Sequential substitutions in a 76-residue helical minibinder directed at phosphoserine phosphatase 2

The surface considered here poses a mixed chemical problem. Broad aromatic and aliphatic patches reward buried hydrophobic side chains, yet acidic residues lie among them, and basic residues and exposed backbone groups line one edge. A binder must therefore bury greasy surface without leaving charges unanswered. The target is phosphoserine phosphatase 2 from Vibrionales, an enzyme that removes phosphate from phosphoserine to give serine. Structures and outcomes alike are computed: the binding labels express predicted interface quality, and no experiment stands behind them.

Target sequence: MNKIRTKNIYLVRHGKVLGEAALNGKTDVLVDASLQDEICAEITALPVKFDAVATSPLRRCYDLAERAAQAKSIALQSIDELQEMNFGDVDGVPFDLLSDQWDSLESFWQDPANHQLAGAESLQAFHQRVIQGWSQLISCTNDNTLLVTHGGVIRMILAYCLDIDWKKPTLYSNLAIGNASLTHIQITQTDDNNYISVKVIGQPLLAT

Starting binder sequence: MTEKERNEALYNYLKDLAEKYYAIAKADNAPEKYIKAYEDLKEELAKAEGASSEKLQAIKEKVFKVIMKTEGFKFG

Here is the predicted structure of the unmutated complex.
Amino acid sequence: MNKIRTKNIYLVRHGKVLGEAALNGKTDVLVDASLQDEICAEITALPVKFDAVATSPLRRCYDLAERAAQAKSIALQSIDELQEMNFGDVDGVPFDLLSDQWDSLESFWQDPANHQLAGAESLQAFHQRVIQGWSQLISCTNDNTLLVTHGGVIRMILAYCLDIDWKKPTLYSNLAIGNASLTHIQITQTDDNNYISVKVIGQPLLAT
Amino acid sequence: MTEKERNEALYNYLKDLAEKYYAIAKADNAPEKYIKAYEDLKEELAKAEGASSEKLQAIKEKVFKVIMKTEGFKFG
């Protein structure tokens, strides 16, 4: 007889970052401390008893996850593979300061699987490491896990769970995963299989 | 395609692109400065039919820059 175990992963995209509009991947931009407190309050008010907190190591995620873990005295782990895509030479550079990179940015936006930005990781490498980080998280969690991560990471995880082609540009342009939003993925494990149900996608945590 | 035909195709593409992303930005309640930027670009494009390749390329860069400012937040 198969033993059935159910895990719930609650994915939160970090809040709105400080600074000018830019493509922020590896650049360690911050979220305002009062906004981190506000998001944390909404997380801790959820009708969910979390037993683990996982996070991207980048401060826009980590600073929120640390607050949530401390508020409920929950173990916190950092997963390097769940950081945002590295955008290379344009990473963290305000769009207003870019000059000769716009053709490459347009090509990337239109078809990111086939147009790697200079100094960036490829979309394929990003996909591979996100799936590795996701698998690691699933293997080491039990009941209810909070994951604080990034918009690109959540989209890659959803594509994996729903068997969506991660190379399609519309996964990134048309799937809304807002700042401070909740995505809920349920995993039902038997001895032989993992069955995945996506319960919520991109639900805002904050009143607009 | 002749240069004139290429320019006309680019003009029509930019006009459609600006209209699409203006509509999306309004629906998303994007910051007013970007809504105004789209309105200014649409006005500029309304006057740019028959424009040179150089002028259309400059407009393309402006259009794409505003698109990235309103849509680039979806990464990160």

In the starting model, helix 3 of the binder, which ends at the C-terminus, supplies most of the interface. Binder F64, M68 and F75 pack among target residues that include W102, W109, F95 and Y172. Binder K60 and K69 form salt bridges with target E106 and D96. At the C-terminal end, binder F73, K74 and G76 hydrogen-bond through their backbones to target residues including R13 and R155. Each design below is compared with the reference, meaning the best design so far.

Design 1. The substitutions are Y21→R/M68→P. In the reference, Y21 on helix 1 lightly touches target W109, while M68, within helix 3, packs against target F95, W102 and W109. Flag on Y21→R/M68→P: possible affinity loss, predicted to be large. The reference is unchanged. Neither new residue is placed with confidence, so the contacts cannot explain the result. Proline tends to disrupt helices, which may contribute, but the two substitutions are not separated.

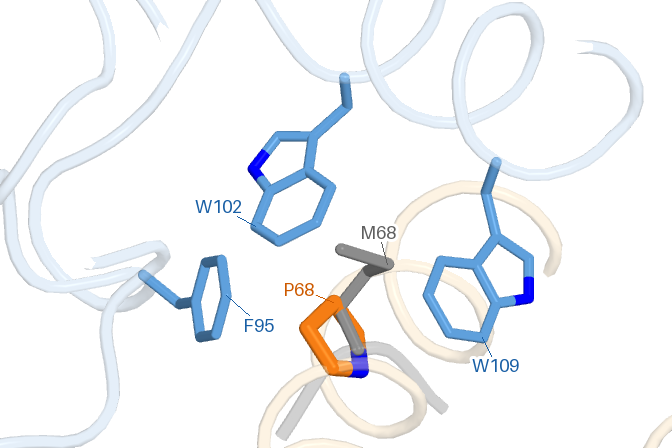
M68→P laid onto the earlier design's pose, with the old side chain in gray, the new one in orange and target F95, W102 and W109 in blue. Only one of the repeated predictions is pictured each time, with dashes for its possible hydrogen bonds; the text counts only contacts that most of the models share.

Design 2. The substitution is Y34→F, on helix 2, where the tyrosine only grazes target A21. The thing to know about Y34→F is that it is predicted to leave the interaction with the target about as it was. The reference is retained. F34 has no lasting contact with the target, and K69 no longer packs against target F95. The tyrosine contributed so little contact that losing its hydroxyl probably matters little.

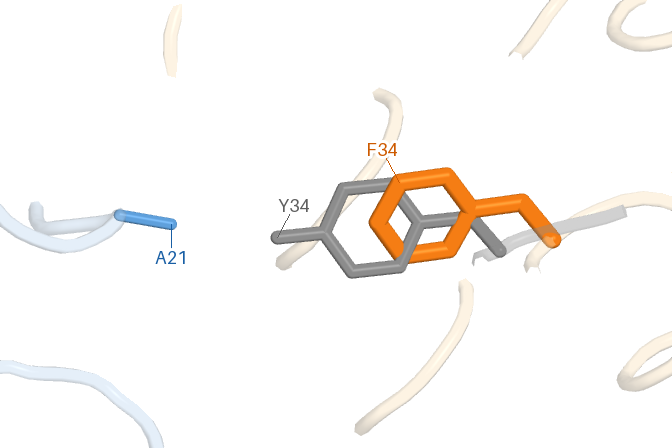
Y34→F beside target A21.

Design 3. The substitutions are Y13→R/M68→Q/F75→M. Y13 on helix 1 makes slight contact with target E106 and Q110; M68 packs on target F95, W102 and W109; and F75, near the end of helix 3, packs on target L23, F87, W109 and Y172. The binder with Y13→R/M68→Q/F75→M is a weaker predicted hit than the reference, which stands. None of the three new side chains has a reliable modelled position. Polar glutamine is plausibly a poor match for the aromatic surroundings of position 68, but the loss cannot be assigned to one substitution.

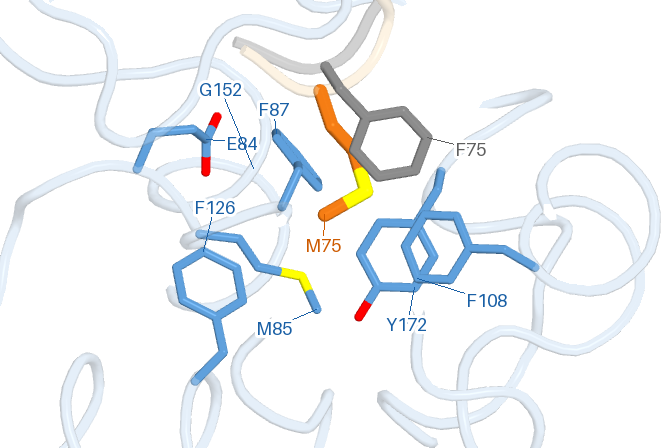
F75→M with target residues including F87, F108 and Y172.

Design 4. The substitutions are Y34→F/K65→Y/K69→E. Y34 grazes target A21, K65 packs on target W102, and K69 packs on target F95 while forming a salt bridge with target D96. Carrying Y34→F/K65→Y/K69→E, the binder is predicted to bind worse than the reference, which is kept. The new side chains are not confidently positioned. Glutamate at 69 would place like charge near target D96, a likely penalty. Y34→F alone is nearly neutral in design 2, but K65→Y and K69→E remain unseparated.

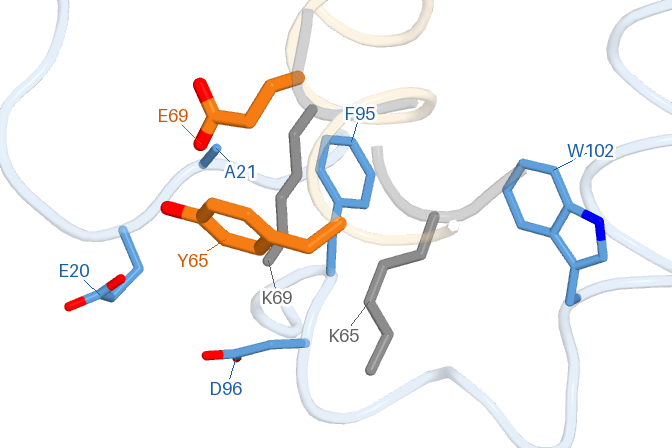
K69→E and K65→Y with target residues including F95, D96 and W102.

Design 5. The substitutions are E71→Q/F73→E, both on helix 3. E71 packs on target W109, whereas F73 contributes a backbone hydrogen bond to target R13. With E71→Q/F73→E tried, binding to the target rises, per the model. Both are carried forward in a new reference. Q71 still packs on W109, and E73 keeps its backbone bond while adding a salt bridge with target K16. Elsewhere, Y13 gains a hydrogen bond to target E106 and M68 packs on target L23. An acidic side chain suits this basic edge, although the separate contributions are unknown.

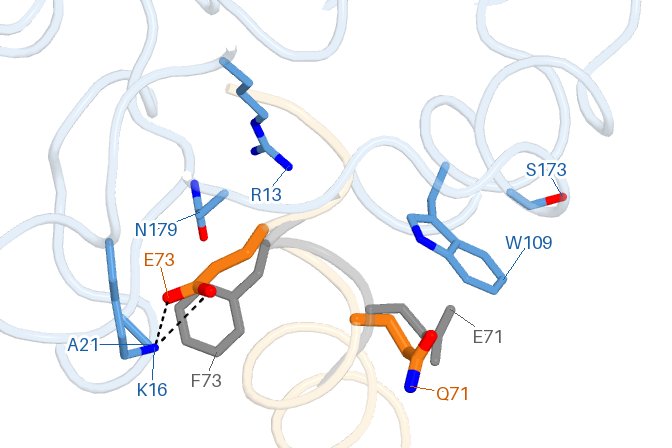
F73→E and E71→Q with target residues including R13, K16 and W109.

Design 6. The substitutions are K74→S/F75→K. K74 hydrogen-bonds through its backbone to target R155 and through its side chain to the backbone of target S173. F75 packs on target L23, F87, F108, W109 and Y172. Flag on K74→S/F75→K: possible affinity loss, by prediction. The reference does not change. S74 bonds through its backbone to target R13 and R155 but loses the S173 link; K75 packs only on W109 and Y172, with a backbone-to-backbone bond to target G152. Contacts from Y13 to E106, K60 to D103 and E73 to K16 also disappear. A charged lysine is probably ill suited to the aromatic pocket at 75, though K74→S may also contribute.

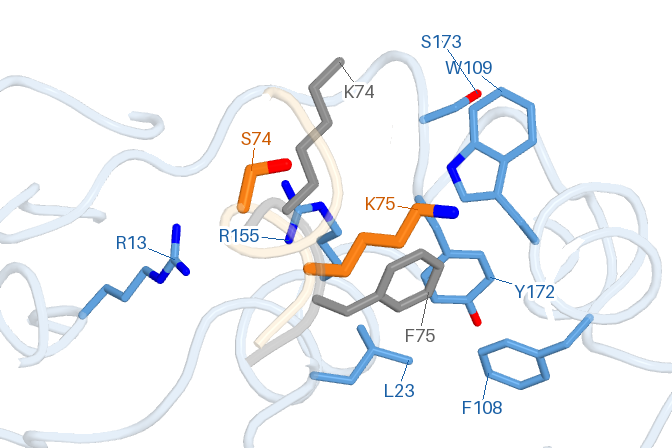
F75→K and K74→S with target residues including W109, R155, Y172 and S173.

Design 7. The substitution is M68→F. The methionine packs on target L23, F95, W102 and W109. The thing to know about M68→F is that it is predicted to strengthen the interaction with the target. F68 is carried forward in the new reference. It retains all four contacts and adds target L105; Y13 also packs on target E106, while K69 loses packing on target A21. A larger aromatic side chain likely fills this hydrophobic patch more fully.

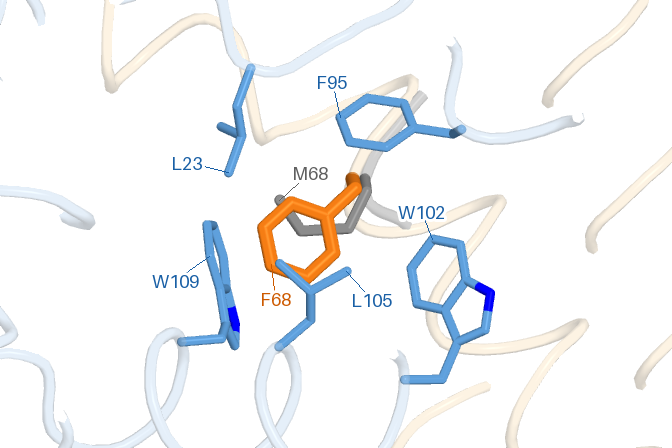
M68→F among target L23, F95, W102, L105 and W109.

Design 8. The substitution is K74→R. The lysine bonds through its backbone to target R155, and its side chain both hydrogen-bonds to the backbone of target S173 and packs on that residue. The binder with K74→R is a predicted hit comparable to the reference, which remains in place. R74 reproduces all of these contacts, in keeping with the positive charge that both side chains share.

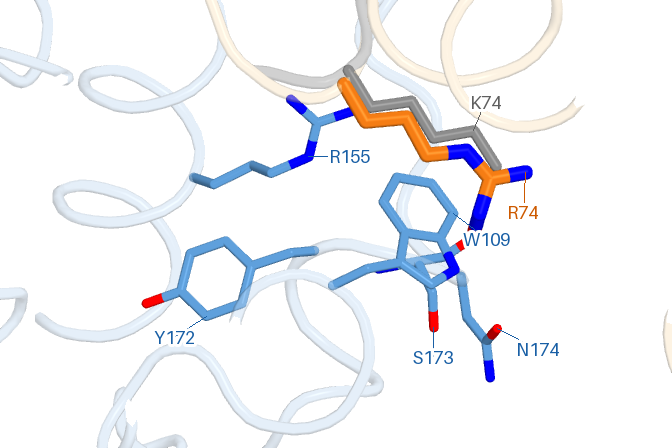
K74→R with target residues including R155, Y172 and S173.

Design 9. The substitutions are F75→I/G76→Q. F75 packs on target F87, F108, W109 and Y172. G76, the C-terminal residue, makes backbone hydrogen bonds to target R13 and E84 and a backbone-to-backbone bond with target G151. Carrying F75→I/G76→Q, the binder is predicted to bind better than the reference, and both substitutions pass into the new one. I75 packs on target L23, W109 and Y172. Q76 keeps the backbone bond to R13, packs on L23 and F87, and uses its side chain to hydrogen-bond to the backbones of target A22 and N24. E73 gains a salt bridge with target R13. Glutamine offers polar groups that glycine lacks, a likely benefit, but the share due to isoleucine is unresolved.

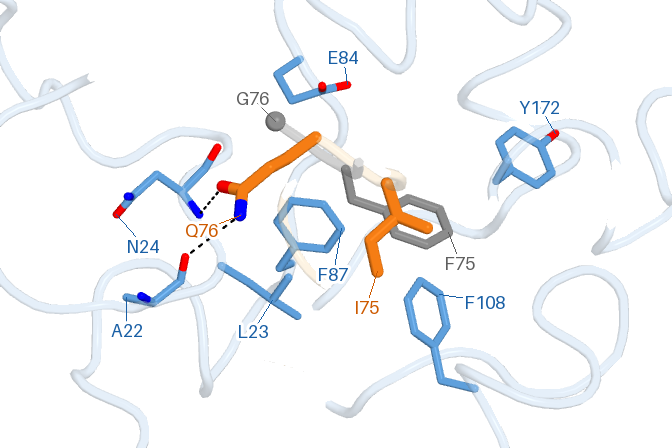
G76→Q and F75→I with target residues including A22, L23, N24 and Y172.

Design 10. The substitutions are K47→G/E61→H/F64→W. K47 on helix 2 has no lasting target contact; on helix 3, E61 packs on target W102, and F64 packs on target W102, E106 and W109. With K47→G/E61→H/F64→W tried, binding to the target is modelled to rise. All three enter the new reference. H61 still packs on W102 and hydrogen-bonds to target D103. W64 hydrogen-bonds to target E106 and packs on E106, W109 and Q110. G47 remains without contact, and packing is lost from Y21 and I67 to W109 and from K65 to F95. The new hydrogen bonds to acidic residues plausibly outweigh those losses, but the substitutions are not tested singly.

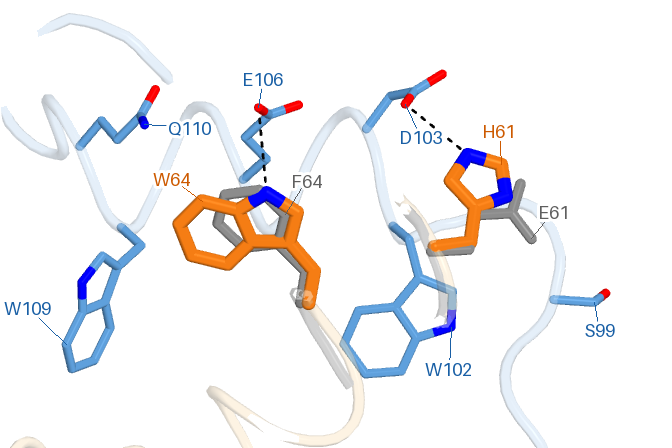
F64→W and E61→H with target residues including W102, D103, E106 and W109.

Design 11. The substitutions are H61→Q/W64→F. H61 packs on target W102 and hydrogen-bonds to target D103; W64 hydrogen-bonds to target E106 and packs on E106, W109 and Q110. Flag on H61→Q/W64→F: possible affinity loss, again a large one by prediction. The reference holds. Q61 packs on W102 only, and F64 packs on W102 and E106, so both hydrogen bonds to acidic residues are gone. Y21 and I67 regain packing on W109. The lost polar contacts are a likely cause, shared between the two positions in unknown proportion.

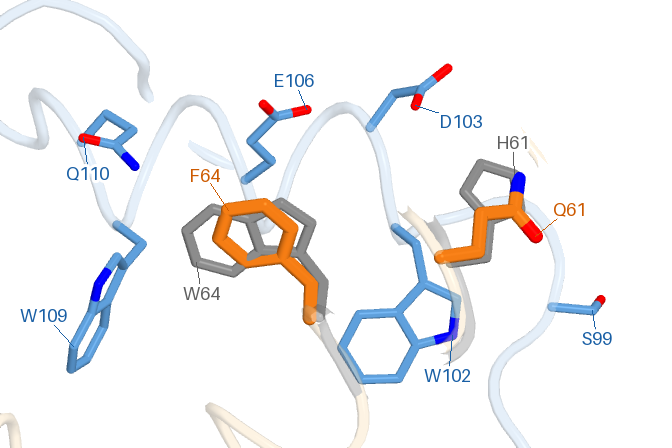
W64→F and H61→Q with target residues including W102, D103, E106 and W109.

Design 12. The substitutions are H61→M/Q71→R. H61 packs on target W102 and hydrogen-bonds to target D103, while Q71 packs on target W109. The thing to know about H61→M/Q71→R is that it is predicted to weaken the interaction with the target. The reference is not replaced. M61 packs on target S99 and W102 but cannot replace the D103 hydrogen bond, a probable cost. R71 still packs on W109 and gains a side-chain bond to the backbone of S173. W64 gains packing on W102 and K65 on F95, while K60 loses packing on E106 and K69 on F95. The contribution of Q71→R remains open.

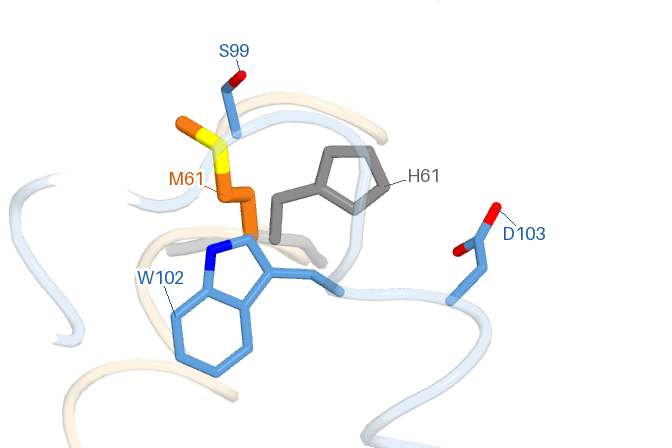
H61→M with target S99, W102 and D103.

Design 13. The substitution is Q76→R. The glutamine bonds through its backbone to target R13 and G151, through its side chain to the backbones of target A22 and N24, and packs on target L23. The binder with Q76→R is a weaker predicted hit than the reference, which is maintained. R76 preserves the backbone bonds and the link to A22 but loses N24; it packs on L23, E84 and F87, and K74 packs on S173. Added positive charge near target R13 may be unfavorable, though the largely preserved contacts explain the result only in part.

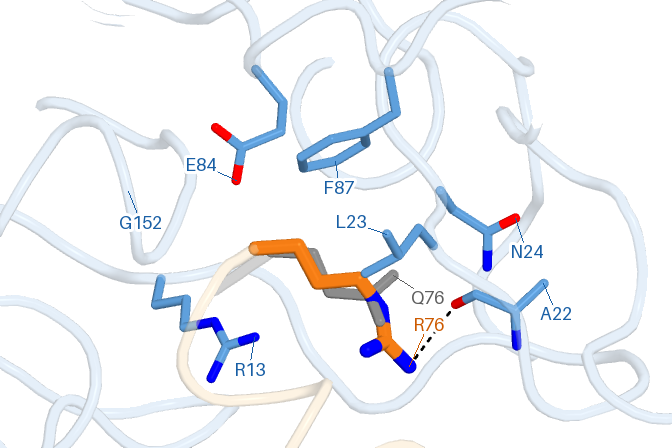
Q76→R with target residues including R13, A22, L23 and N24.

Design 14. The substitution is K60→I. The lysine, on helix 3, forms salt bridges with target D103 and E106 and packs on E106. Carrying K60→I, the binder is predicted to bind worse than the reference, which persists. I60 makes only slight contact with E106. An uncharged side chain cannot answer the two acids, and because this substitution stands alone, the predicted loss belongs to it.

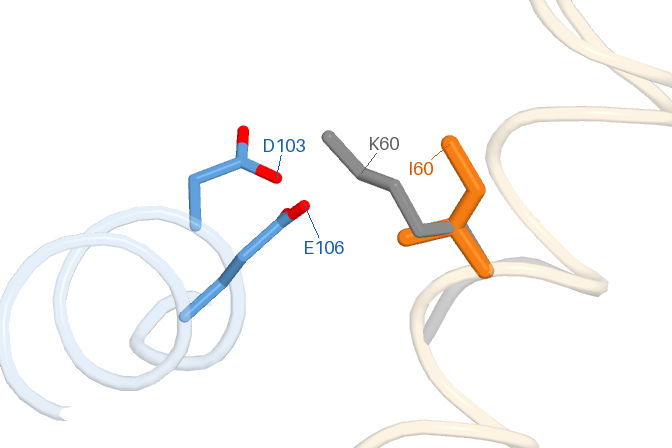
K60→I with target D103 and E106.

Design 15. The substitutions are Y21→F/K65→F. Y21 hydrogen-bonds to target W109, and K65 packs on target W102. With Y21→F/K65→F tried, binding to the target drops, per the model. The reference is again unchanged. F21 packs on W109 without the hydrogen bond, F65 packs on F95, D96 and W102, and E73 loses its salt bridge with target R13. The added hydrophobic contact evidently does not compensate in the model; the lost polar contacts may matter, but the two substitutions are not separated.

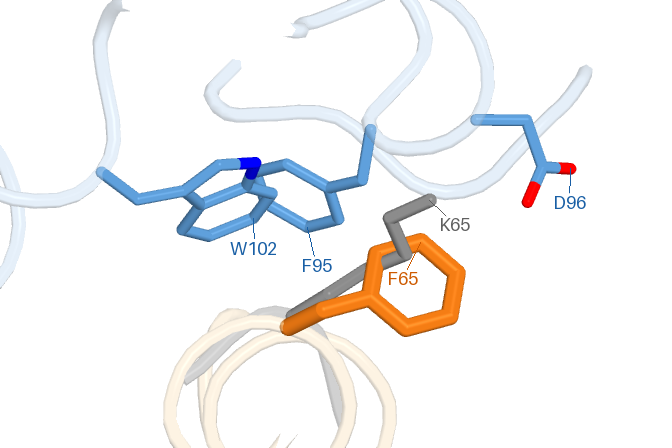
K65→F with target F95, D96 and W102.

The best design overall is therefore design 10, predicted to be far better than the starting binder. It carries K47→G, E61→H, F64→W, M68→F, E71→Q, F73→E, F75→I and G76→Q.

Final binder sequence: MTEKERNEALYNYLKDLAEKYYAIAKADNAPEKYIKAYEDLKEELAGAEGASSEKLQAIKHKVWKVIFKTQGEKIQ

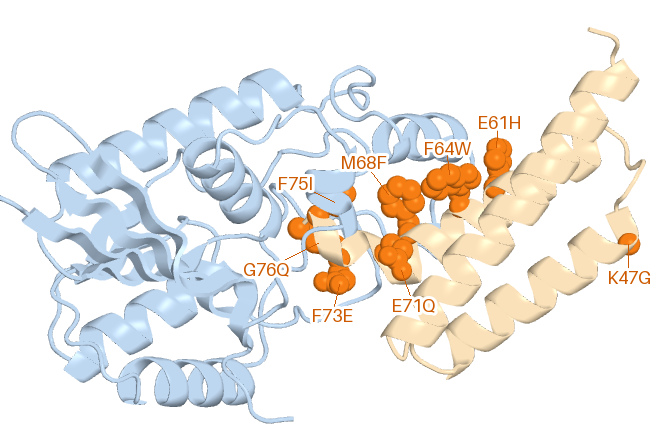
The whole final complex, with the target in pale blue, the binder in pale orange and the side chains that differ from the start as orange spheres.

What this target wants from a binder is, by these predictions, a helix that alternates hydrophobic burial with matched polarity. The clearest evidence comes from single substitutions: position 68 favors phenylalanine over methionine among target F95, W102 and W109; position 60 needs its lysine opposite D103 and E106; and position 76 favors glutamine over arginine. Position 74 accepts lysine or arginine alike, and position 34 tolerates loss of its hydroxyl.

Other preferences come from combined substitutions and are less certain. The predictions favor histidine at 61 and tryptophan at 64, which pair aromatic surface with hydrogen bonds to D103 and E106. They also favor glutamate at 73 near target R13 and K16, glutamine at 71 against W109, and isoleucine at 75 beside W109 and Y172. Tyrosine at 13 and 21 and lysine at 65 and 69 are best kept, since every design that changes them is predicted to be worse, though always with other changes present.

The predictions advise against leaving the acids D96, D103 and E106 without a polar or basic partner, and against placing a charge in the pocket at 75. Proline or glutamine at 68 also appears unpromising, with the same reservation about combined changes. Extra hydrophobic contact alone is not a reliable guide: design 15 gains packing and is still predicted to bind less well.